# A nanobody against a DUF2249 domain protein

The starting design is a 126-residue nanobody that sits mainly against the strands of its target, a DUF2249 domain-containing protein from Sulfobacillus thermosulfidooxidans. Every structure and every change in binding described here is a prediction, not a measurement.

Target sequence: MIIQKKVSQFPAKQRHWHLLEAFDNLAVGDTLILEANHNPAPFIHEFQQLRRGGMVQMDEEGPKRWIFRLIKLQEDSERPMPLL

Starting nanobody: EVQLVESGGGLVQPGGSLRLSCAASGFTFSSYWMYWVRQAPGKGLEWVATINKDGDRTYYVDSVKGRFTISRDNAKKSLYLQMNSLRAEDTAVYYCARLPTYYELLKGGGGFGDYRGQGTLVTVSS

Residues are numbered sequentially along each chain, without an antibody numbering scheme. The nanobody's CDR3 loop covers a largely hydrophobic surface, with Leu99 against target Met55, Gln57 and Ile71, and Tyr102 against target Ile33, Asp59 and Ile67. Trp33 in CDR1 and Thr50 in CDR2 both meet target Met55, while framework Trp47 lies on target Leu73 and Gln74. Each mutant is compared with the baseline, meaning the best design so far.

## CDR3 and the target's strands

P100Y+L105I+F112Y ranks worse than the starting design. In the baseline, the backbone of binder Pro100 hydrogen-bonds to target Arg69, Leu105 rests on target Ile2 and Arg69, and Phe112 on target Leu73. Replacing proline may loosen the loop, but the mutant has no reliable pose in which to check this.

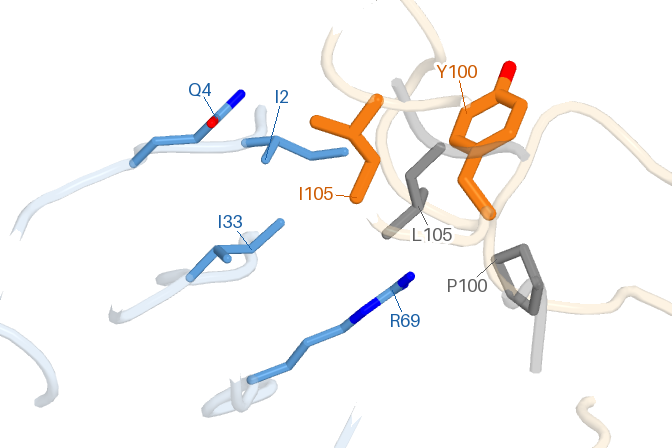
L105I and P100Y near target Ile2, Gln4, Ile33 and Arg69, with old side chains gray, new ones orange and target residues blue. Here and below, any dashes link polar atoms that lie close in one sampled model; the text counts only contacts that most of the models share.

W33Q+T50I+P100D is less likely to bind, by the model. It alters two binder side chains that touch target Met55 and again removes the proline. Polar glutamine may be a poor partner for methionine, though the mutant's placement is too uncertain to say.

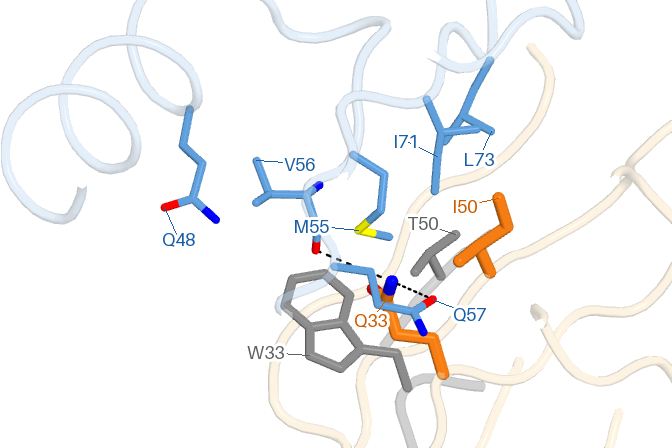
W33Q and T50I beside target Met55, Gln57, Ile71 and Leu73.

L99D+L105I+L106Q is predicted to destabilize the complex. Binder Leu99 normally lies against target Met55 and Ile71, where burying aspartate's charge would probably be costly, whereas Leu106 only grazes target Gln4. No dependable structure emerges to separate the effects.

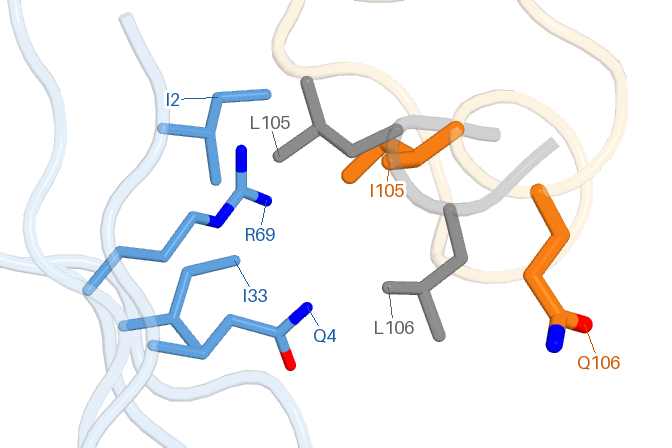
L105I and L106Q, laid onto the baseline pose, near target Ile2, Gln4, Ile33 and Arg69.

P100T+T101R+F112M is a poorer predicted binder. Binder Thr101 brushes target Arg69, so an arginine there could bring two positive charges together. The proline and the ring on target Leu73 also go, and the new contacts cannot be assigned with confidence.

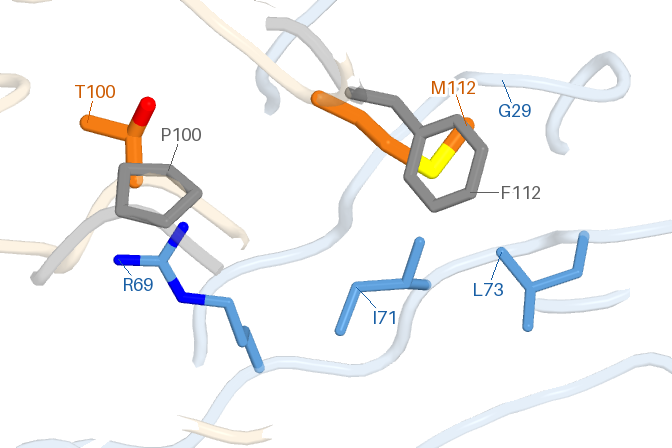
F112M and P100T with target Arg69, Ile71 and Leu73.

T101E+Y102I ranks about level with the baseline and is not kept. Binder Glu101, like the threonine, only skims target Arg69 and forms no salt bridge. Ile102 holds on to target Ile33 and Asp59 but loses Ile67, while binder Leu106 settles onto target Gln4. In this combination, an aromatic ring at position 102 appears dispensable.

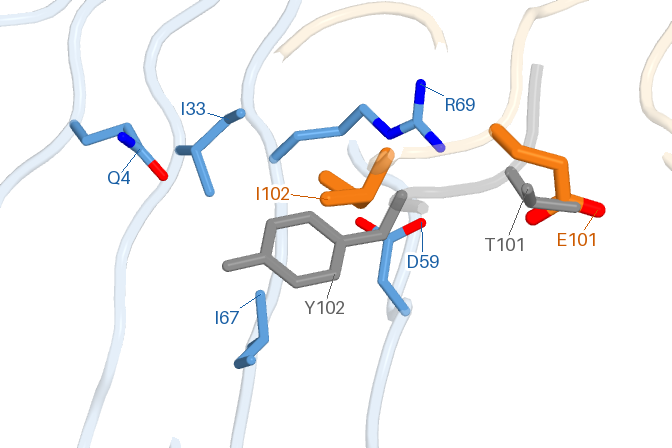
Y102I and T101E near target Ile33, Asp59, Ile67 and Arg69.

Y102H+L105Y is computed to be unfavorable. A smaller, more polar ring replaces the one on target Ile33 and Ile67, and a bulky ring replaces the leucine on target Ile2. Either might spoil the fit, but the mutant cannot be placed reliably.

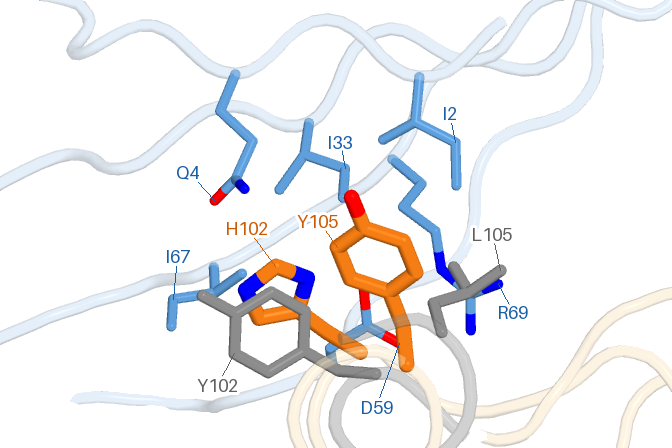
L105Y and Y102H, laid onto the baseline pose, with target Ile2, Ile33, Ile67 and Arg69.

Y103W+L105V+F112Y ranks worse. Binder Tyr103 hydrogen-bonds to target Glu60, a bond that tryptophan may not reproduce, and valine has less reach than leucine toward target Ile2. With the pose unresolved, both explanations are tentative.

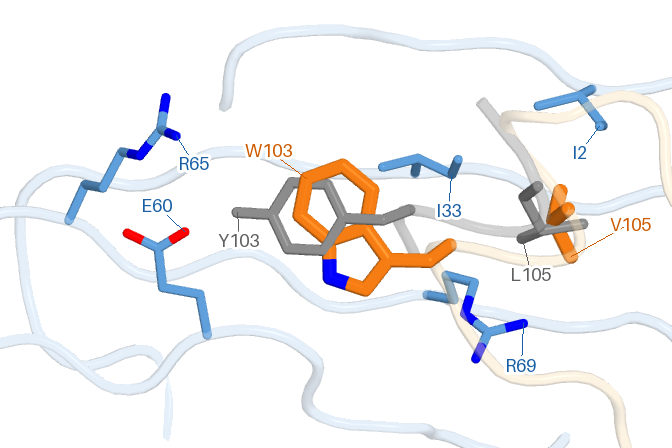
L105V and Y103W near target Ile2, Glu60, Arg65 and Arg69.

With P100Y+L106Q, the model finds binding less likely. There is no trustworthy pose, but every mutant lacking binder Pro100 has now fallen behind. Its rigid ring may position the backbone for the bond to target Arg69, although it is never changed alone.

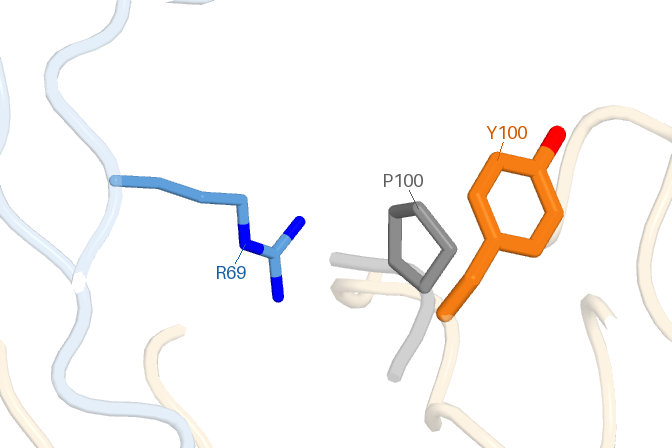
P100Y, laid onto the baseline pose, beside target Arg69.

## Around target Met55 and Glu60

W33M+F112L is a better predicted binder and becomes the baseline. Binder Met33 takes over tryptophan's contact with target Met55, while Leu112 gives up target Leu73 and finds no steady partner. Flexible methionine may fit more easily than the broad indole ring, but the contacts alone do not explain the gain.

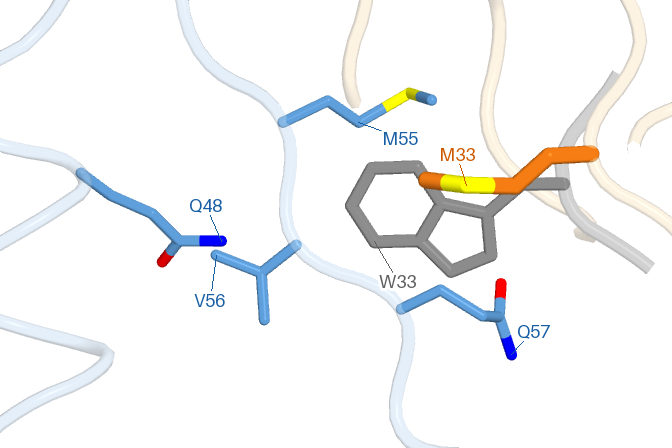
W33M with target Gln48, Met55, Val56 and Gln57.

On that background, T50V+Y59Q+Y102R is predicted to stabilize the complex greatly, and all three mutations are carried forward. Binder Val50 has a methyl in place of threonine's hydroxyl and touches target Leu73 as well as Met55. Binder Tyr59, which hydrogen-bonds to target Gln48 in the starting design, only grazes target Gln48 and Gly54 in the baseline. Its replacement, Gln59, hydrogen-bonds to target Gln74 and the backbone of Arg52 and Gly54, and lies against Gly53, Met55 and Leu73. A slim amide that both donates and accepts hydrogen bonds plausibly suits this glycine-containing loop.

Binder Arg102 preserves tyrosine's packing and adds a salt bridge to target Glu60, despite the like charge of target Arg65 nearby. Elsewhere, the backbones of binder Ser31 and Met33 gain bonds to target Gln57, and binder Arg57 meets target Gln48. Some contacts lapse, including the backbone bond from binder Asp62 to target Gln74. No single mutation can be credited with the result.

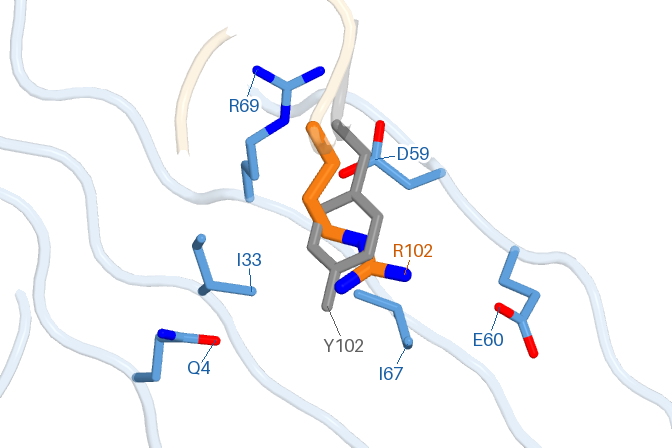
Y102R among target Ile33, Asp59, Glu60 and Ile67.

S31D+V50T ranks far worse than this new baseline. The pose shifts: binder Asp31 has no steady contact, and both CDR1 backbone bonds to target Gln57 disappear. Thr50 keeps target Met55 but loses Leu73, and binder Gln59 slips off target Gly53 and Leu73. Either the new charge or the restored hydroxyl could be responsible.

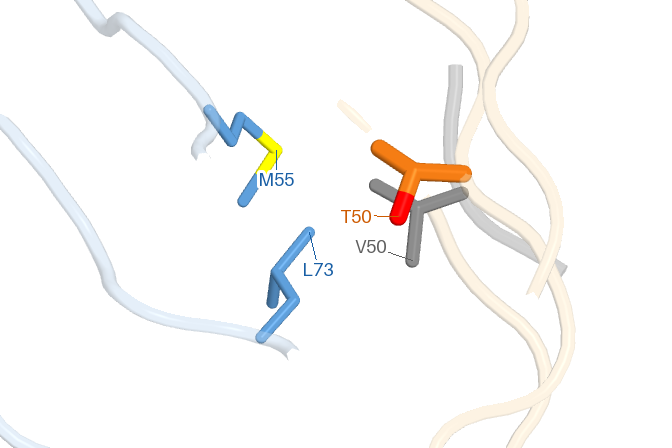
V50T beside target Met55 and Leu73.

K53R+L99D is computed to be strongly unfavorable. Binder Lys53 scarcely reaches target Glu61, and arginine conserves its charge. Aspartate in place of Leu99, which rests on target Gln57 and Ile71, is the likelier cause and fits the earlier L99D result, though no reliable pose confirms it.

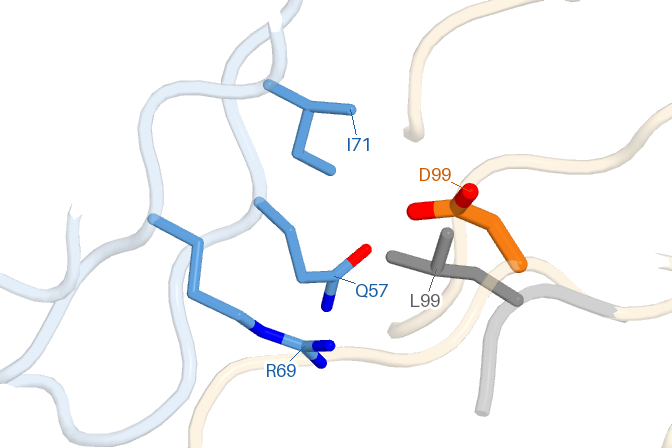
L99D, laid onto the baseline pose, with target Gln57, Arg69 and Ile71.

R57S+R102K+L106N is much less likely to bind, by the model. In the baseline, binder Arg57 lies along target Gln48 and bonds to its backbone, while Arg102 and Leu106 both cover target Ile33. Serine is much shorter, lysine lacks arginine's flat guanidinium group, and asparagine is polar. Each could cost contacts, but the new arrangement is uncertain.

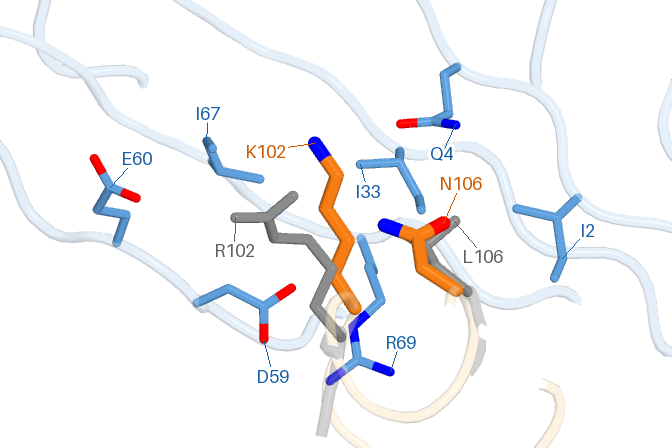
R102K and L106N, laid onto the baseline pose, near target Ile33, Asp59, Glu60 and Ile67.

## CDR2 and the target loop around Gly53

M33Y+Q59Y+R102Y is a far poorer predicted binder. Binder Tyr59 still touches target Met55 and Leu73 but makes none of glutamine's hydrogen bonds, and Tyr102 keeps the packing without the salt bridge. Tyr33 gains a bond to the backbone of target Val56, yet the CDR1 backbone bonds to target Gln57 are lost. Since much of the packing survives, the missing polar contacts are a likely explanation.

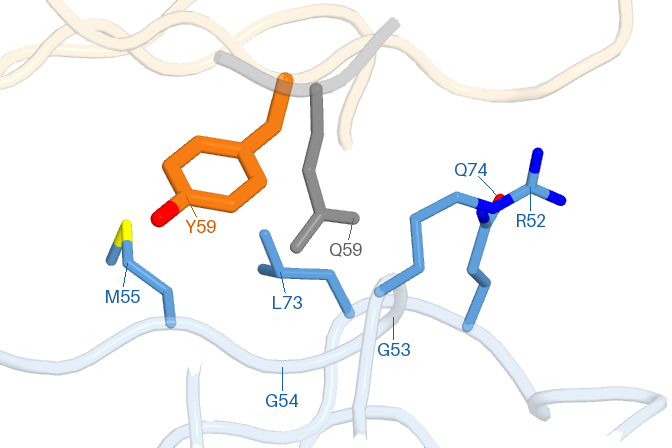
Q59Y with target Arg52, Gly53, Gly54, Met55, Leu73 and Gln74.

Q59F+L105E is predicted to destabilize the complex severely. Phenylalanine's side chain cannot supply glutamine's hydrogen bonds, and glutamate puts a charge where binder Leu105 meets target Ile2. Both are plausible penalties, although the mutant has no convincing pose.

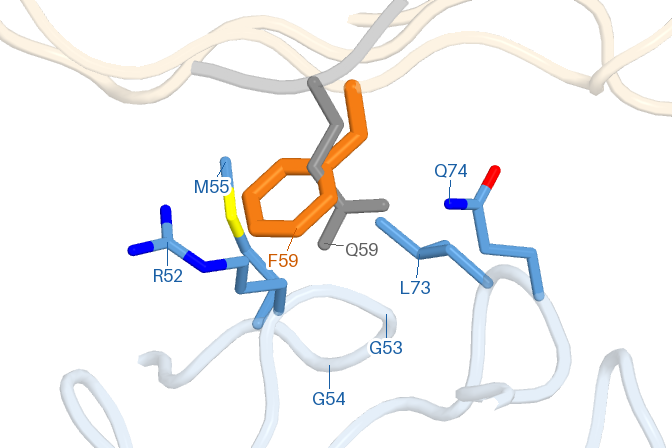
Q59F near target Arg52, Gly54, Leu73 and Gln74.

M33L+Q59W ranks worse. Binder Leu33 retains target Met55 and the backbone bond to target Gln57 but loses Ile71. Binder Trp59 touches target Leu73 and still hydrogen-bonds to Gln74, but no longer bonds to the backbone of target Arg52 and Gly54. The surviving bonds may explain why this setback is smaller than those of the mutants bringing in Tyr59 or Phe59, though the accompanying mutations differ.

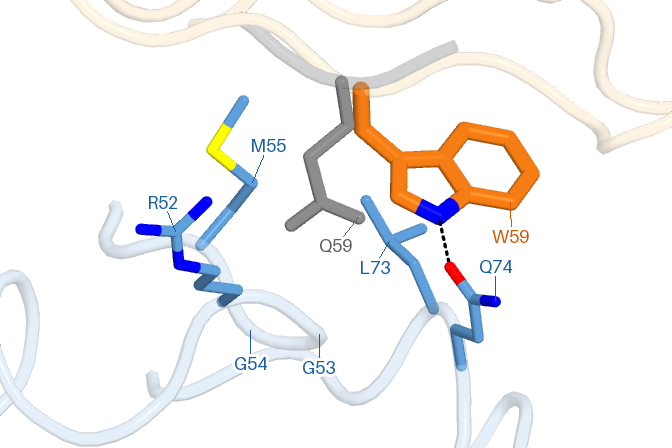
Q59W beside target Arg52, Gly54, Leu73 and Gln74.

## The interface as a whole

The best design carries W33M+T50V+Y59Q+Y102R+F112L. It ranks far better than the start, and its interface is predicted with moderate confidence.

Final nanobody: EVQLVESGGGLVQPGGSLRLSCAASGFTFSSYMMYWVRQAPGKGLEWVAVINKDGDRTQYVDSVKGRFTISRDNAKKSLYLQMNSLRAEDTAVYYCARLPTRYELLKGGGGLGDYRGQGTLVTVSS

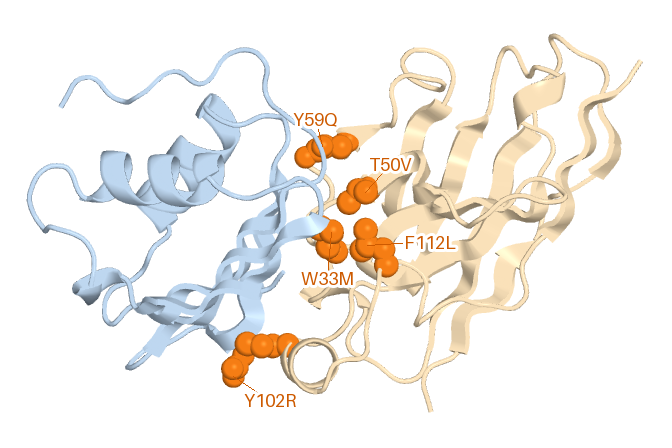
The final complex, with the target pale blue, the binder pale orange and side chains that differ from the start as orange spheres.

The predictions favor hydrophobic packing bordered by well-placed polar contacts, with individual preferences inferred from mutations made in groups. Binder Met33, Trp47, Val50 and Leu99 provide nonpolar cover for target Met55, Ile71 and Leu73, while binder Leu105 and Leu106 cover target Ile2 and Ile33. Position 59 does best with glutamine, whose amide reaches the target backbone around Gly53. Position 102 does best with arginine, long enough to lie across the strands and pair with target Glu60. Backbone bonds from binder Ser31 and Met33 to target Gln57, and from binder Pro100 to target Arg69, appear worth preserving, as does binder Arg57 on target Gln48.

The predictions argue against acidic side chains at binder positions 31, 99 and 105, aromatic rings at 59, and replacing the proline at 100.